Tuning a minibinder against a phage protein

The target was a phage protein from bacteria, possibly a single domain of a larger chain. Its binding site combined a stretch of beta strands with neighboring helices and loops.

Target sequence: MNTYVITFQALNTKKEKITCSAFVHSETLFLAVHSFEDKNRGRGYVITSVSELLSEELTAKNSLKKNINFWFNECGLSKSEVINEVINWKNFAYTLKELEEAKNEAIRELRS

The starting design was a helical minibinder of 88 residues: SLKRLKKKIKELRGKIAEAEKEEEEGEVPDEVIEDKLNEYFDGLLDVNEQLVEAKKKATSEEEKSEIIQLIMIVFNMIVTVRELLEEL

Computed backbone of the complex, before any changes:
């Protein structure tokens, strides 16, 4: 499983073009593009580039801790809401093992 | 700055949560909720664009990784707003 960065143009409600990026977890670049297009059908998004993100392991662990802290301490989410956000990331860049470890870590950090 | 973008993400998340509650309760007209969600959608696109630009300028791998995670958060919020708009 790999992480792909898809850069695309979207239209805001004023019909202005905005350059955006999204991340898709997939086995191949082709499947990543297919998944993105399927999920965003009818939205008028125009893909301008697709690339593989090669620093997945560093991103997975350190970034997950920062995001847990952001959700809980800055956004004021409840413990259950933070756990749900961690689960919703399983399709980005994490293996099932890494996701379970991150979920258990989030639960441990939030119990007290 | 990244602090400003984080603050805006936090503000928009709170606003989206409020709009979701308004939609569930049914006391606010759908047109009013739609106008709010469209404003939040545009704001999220702007934040995503600024994060993409910030990633290009980032000099450390730690900063790049943090920006990537914020882009992931913002895109999920964009999807959430689109789903709420479809439910009206």

The binder's first helix rested against the target's Phe70 and Leu77. Its second ran from the target's Thr13 loop along the strand carrying Ile18 and Ser21, and its third crossed target residues Phe23 and Phe8 to reach Arg43. A script chose the substitutions, making each mutant from the current lead, the best design so far. Every structure and binding outcome described here was predicted by computer, and none was measured.

The first mutant combined R13H and S65D, and it outperformed the starting design in silico by a wide margin. The binder's Arg13 had touched target Leu77 and formed a salt bridge with Glu85. Histidine kept the Leu77 contact, hydrogen-bonded to Glu85 and also reached target Trp71, while binder position 65 lost its hydrogen bond to target Ser63. A compact ring may have suited the space beside the tryptophan, but neither substitution was tested alone. Both were carried forward.

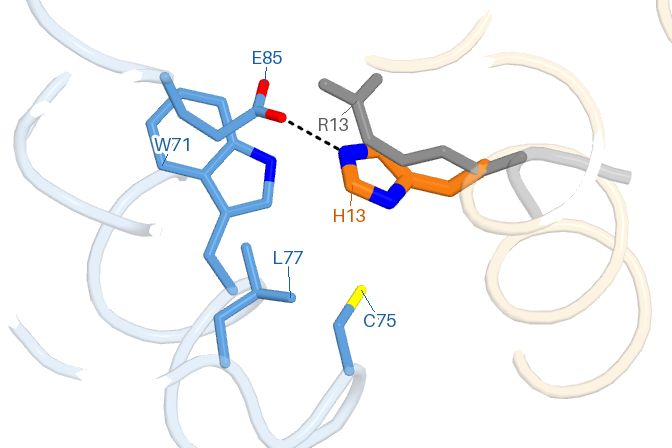
R13H, with the old side chain in gray, the new one in orange, and target residues Trp71, Cys75, Leu77 and Glu85 in blue. These views use one predicted model apiece and draw its polar contacts as dashes; the text follows the consensus of the predictions, so the two can differ.

With E49D and F75Y, the modelled interaction became far weaker. In the current lead, Glu49 lay against target Ile18 and Thr19, and Phe75 sat among target Phe8, Ala22 and Phe92. The mutant could not be placed reliably. Burying a tyrosine hydroxyl among nonpolar groups may have been costly, though the shorter acid could also have contributed.

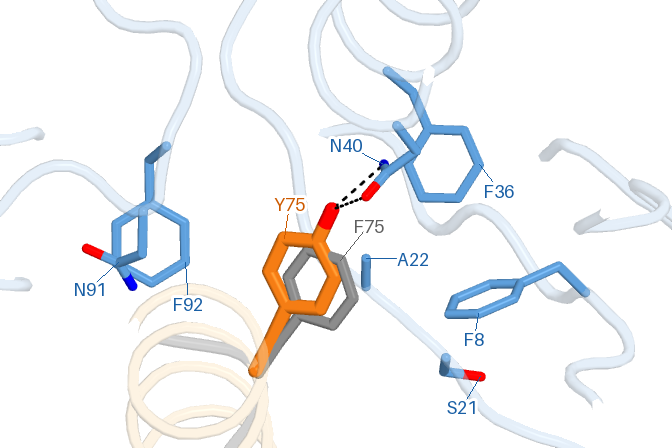
F75Y among target residues including Phe8, Ala22, Phe36 and Phe92.

A mutant carrying D42E, L45V, L70Q and I73A was predicted to bind far more weakly. The binder's Asp42 had hydrogen-bonded to target Thr13, its Leu45 had covered target Ala10, Asn12 and Ile18, and its Leu70 and Ile73 had met target Phe70. No trustworthy complex emerged. Making hydrophobic side chains smaller or polar plausibly hurt, as might lengthening the aspartate.

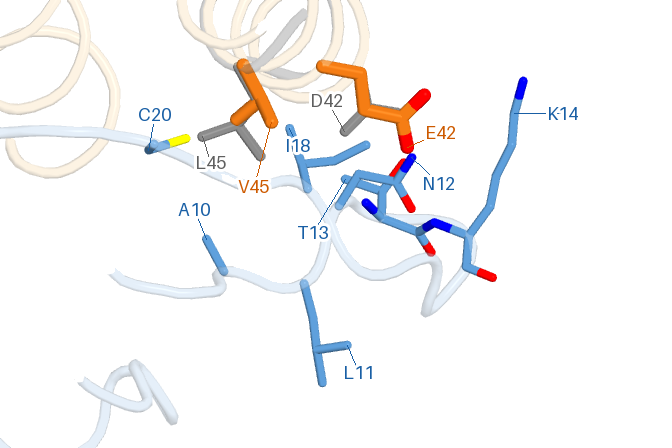
L45V and D42E laid onto the earlier design's pose, near target Ala10, Asn12, Thr13 and Ile18.

L5F on its own outperformed the current lead in silico and was kept. Neither leucine nor phenylalanine at this spot in the first helix touched the target consistently, so the contacts did not explain the gain.

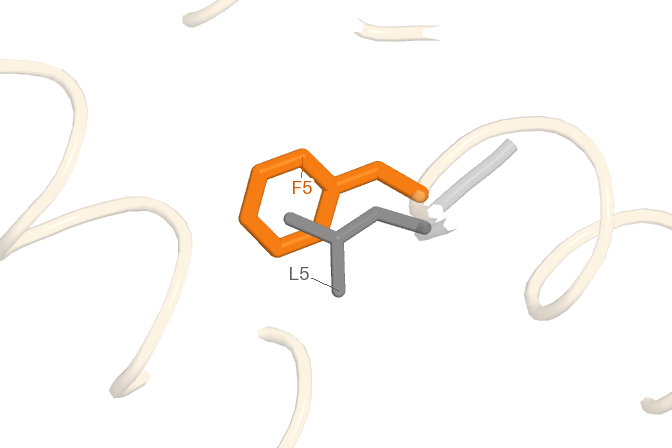
L5F, with no target residue close enough to be drawn.

Pairing E49V with Q69E made the modelled interaction much weaker. The binder's Val49 only grazed target Ile18, where glutamate had packed. Its Glu69 hydrogen-bonded to target Ser63 in place of the Lys66 backbone, and its Val52 lost touch with target Cys20. Looser packing along the strand was one possible cause, and the new charge at position 69 another.

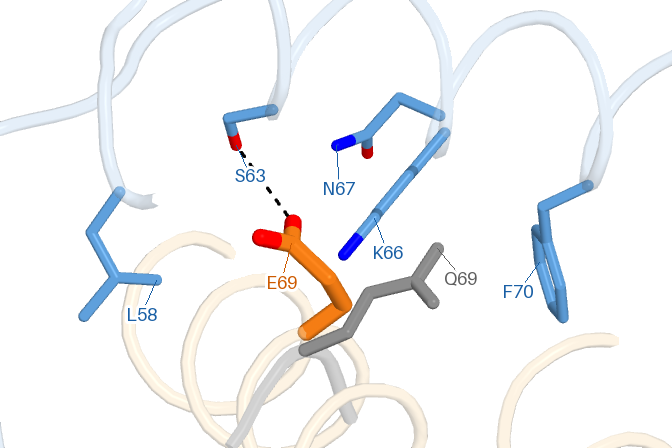
Q69E beside target residues including Ser63, Lys66 and Asn67.

The combination of D42E, L45A, D65E and V79E underperformed badly in silico. The binder's Glu42 lacked aspartate's hydrogen bonds to target Thr13, and its Ala45 reached only target Ile18. Binder residues Glu49 and Val52 also lost their strand contacts, while Glu65 merely brushed target Glu57. A new salt bridge from binder Glu79 to target Arg43 apparently could not make up for the loosened second helix.

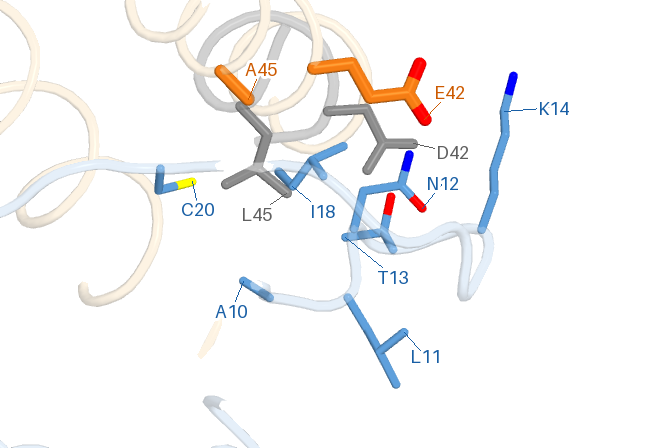
D42E and L45A near target Ala10, Asn12, Thr13, Lys14 and Ile18.

The L45M and F75M mutant was predicted to bind more weakly. The binder's Met45 touched target Ile18 and Cys20 but gave up Ala10 and Asn12, and its Met75 no longer reached target Phe8. Elsewhere, a hydrogen bond to target Thr19 appeared and one to Tyr45 vanished. Methionine is hydrophobic too, so side-chain shape probably mattered at one or both positions.

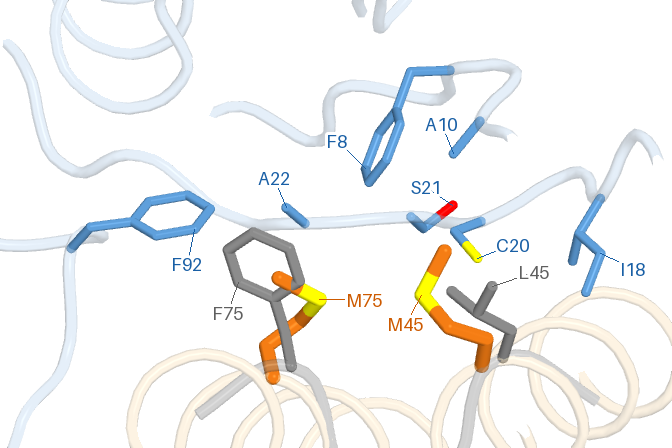
F75M and L45M with target residues including Phe8, Ala10, Ile18 and Ala22.

R82K alone left the modelled interaction far weaker. The binder's Arg82, late in the third helix, had hydrogen-bonded to target Asn40 and Tyr45 while sitting near the positively charged target Arg43. Lysine kept the like charge and lost the bonds, presumably leaving repulsion with little to offset it.

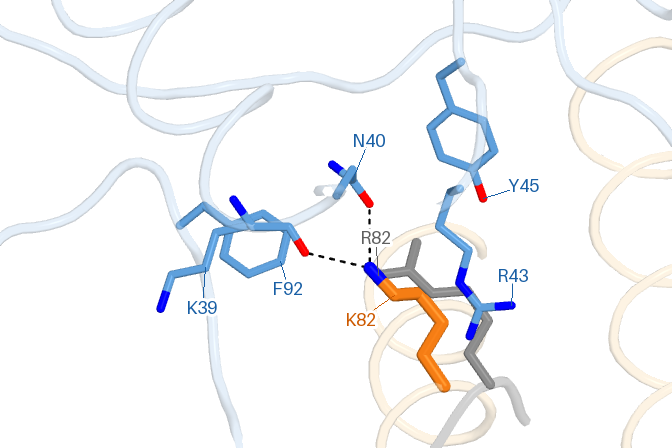
R82K near target Asn40, Arg43 and Tyr45.

Together, H13K, N48Q, V52I and L70V underperformed the current lead in silico by a large margin. The binder's Lys13 formed a salt bridge with target Glu85 but left Leu77. Its Gln48 still bonded to the target Ser21 backbone but left Cys20, its Ile52 shifted from target Ser21 toward Thr19, and its Val70 lost target Phe70. Scattered packing losses may have outweighed the new polar contacts, though no single substitution could be blamed.

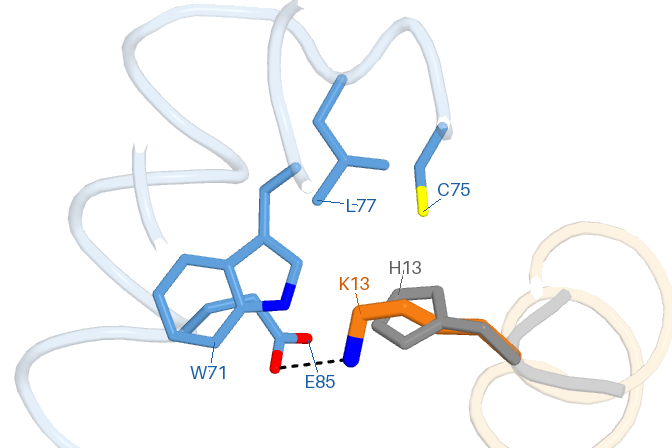
H13K beside target Trp71, Cys75, Leu77 and Glu85.

The mutant with E49Q, Q69N, V79I and R82N was predicted to bind more tightly and became the current lead. The binder's Gln49 stayed on target Ile18 and added a hydrogen bond to the Thr19 backbone. Its Asn69 bonded to target Asn67 instead of the Lys66 backbone, and its Ile79 leaned on target Lys90 where valine had met Phe92. Its Asn82 lost the bond to target Asn40 but kept the one to Tyr45, now without a positive charge beside Arg43. That fitted the explanation for R82K, although the gain belonged to the four substitutions as a group.

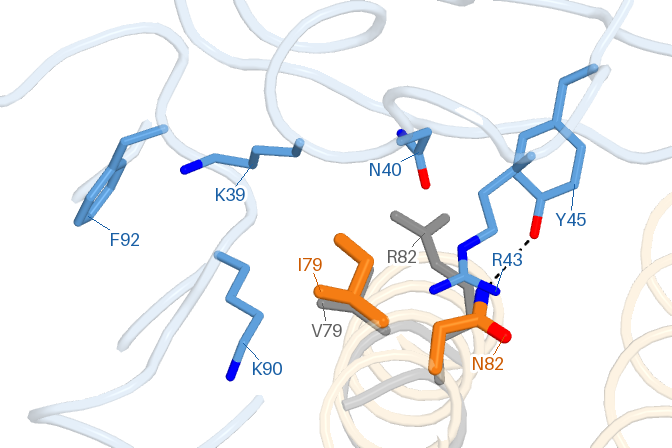
R82N and V79I with target residues including Arg43, Tyr45, Lys90 and Phe92.

D42T greatly weakened the modelled interaction. The binder's Asp42 had nestled against target Asn12 and Thr13, hydrogen-bonding to both the backbone and side chain of Thr13. Threonine hardly reached either residue, and the binder's Asn38, Leu45 and Gln49 also lost contacts, suggesting that aspartate had steadied much of the second helix.

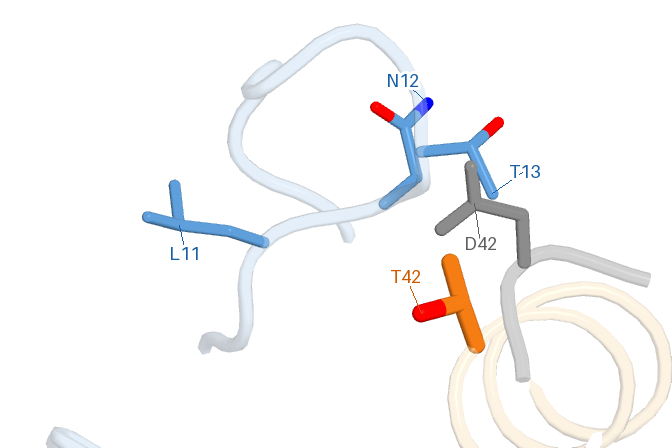
D42T beside target Leu11, Asn12 and Thr13.

D42P underperformed heavily in silico. Proline touched target Thr13 but had no side-chain group for hydrogen bonding, and the bond from binder Gln49 to target Thr19 again disappeared. Proline's tendency to distort helices may have added to the cost.

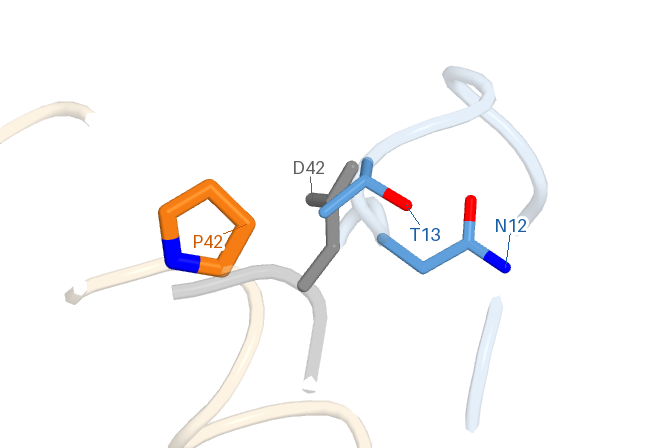
D42P next to target Asn12 and Thr13.

With N48I and M72I, the binder was predicted to bind much more weakly. Its Asn48 had hydrogen-bonded to the target Ser21 backbone, and its Met72 had rested on target Phe23 and Ser63. The mutant's placement was too uncertain to read. Isoleucine's side chain cannot form that bond, but its shorter reach at position 72 might also have mattered.

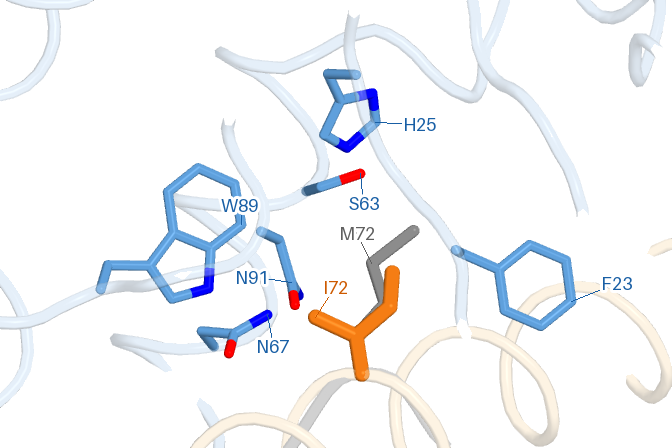
M72I laid onto the earlier design's pose, near target Phe23, Ser63 and Asn67.

After D42L, the modelled interaction was far weaker, with no dependable bound arrangement. Leucine resembles aspartate in shape but is nonpolar, which pointed again to the importance of hydrogen bonding with target Thr13.

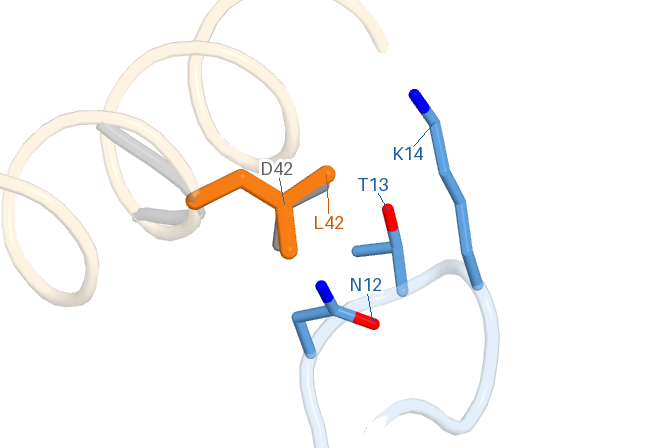
D42L laid onto the earlier design's pose, beside target Asn12, Thr13 and Lys14.

A mutant joining D42P with I68V was predicted to bind far more weakly. Proline again lacked the hydrogen bonds to target Thr13. In the binder's third helix, Val68 still touched target Phe23 but, unlike isoleucine, fell short of Leu58. New hydrogen bonds from binder Asn82 to target Asn40 and Arg43 apparently did not compensate. Since D42P had already fared so poorly alone, the effect of I68V remained unclear.

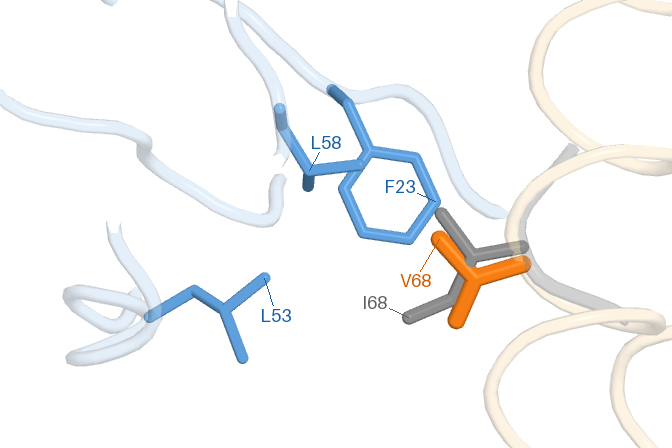
I68V near target Phe23, Leu53 and Leu58.

N48V sharply underperformed the current lead in silico. Asparagine had packed against target Cys20 while bonding to the Ser21 backbone, and with valine no convincing complex formed. Exposed backbone on a strand favors a polar partner, so the missing amide was a likely cause. Glutamine had kept that bond in an earlier losing mutant, but other substitutions clouded that comparison.

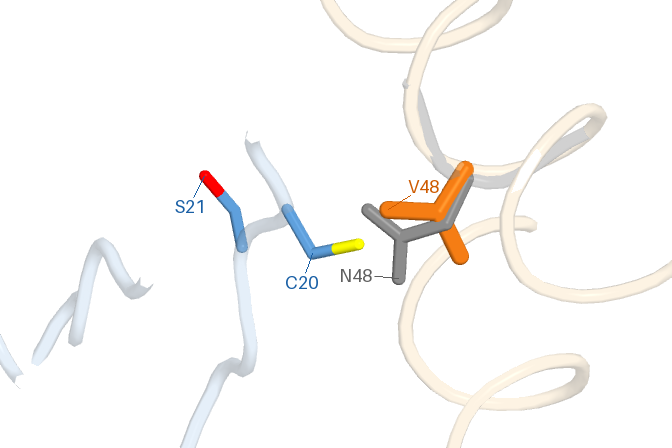
N48V laid onto the earlier design's pose, beside target Cys20 and Ser21.

The best design overall carried L5F, R13H, E49Q, S65D, Q69N, V79I and R82N. It was predicted to bind far more tightly than the starting design, and its interface was modelled with confidence.

Final sequence: SLKRFKKKIKELHGKIAEAEKEEEEGEVPDEVIEDKLNEYFDGLLDVNQQLVEAKKKATSEEEKDEIINLIMIVFNMIITVNELLEEL

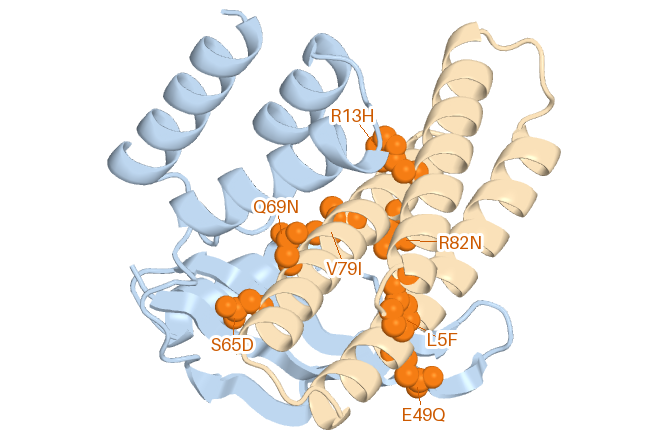
The whole final complex, with the target in pale blue, the binder in pale orange and the side chains that differ from the start as orange spheres.

Against this target, the predictions favored short polar side chains at two positions on the binder's second helix: Asp42 hydrogen-bonding to target Thr13, and Asn48 to the target Ser21 backbone. Single substitutions supported both. They also favored well-fitted hydrophobic residues, with binder Leu45 on target Ala10 and Ile18, Met72 on target Phe23, Phe75 on target Phe8 and Ala22, and Leu70 and Ile73 on target Phe70, though these were only ever changed in groups. The winning combinations also placed hydrogen-bonding side chains around that core: binder His13 for target Glu85, Gln49 for target Thr19, Asn69 for target Asn67 and Asn82 for target Tyr45. The models argued against replacing binder Asp42, making position 48 nonpolar, shrinking or reshaping the hydrophobic contacts, and leaving a positive charge beside target Arg43 with no hydrogen bonds to offset it.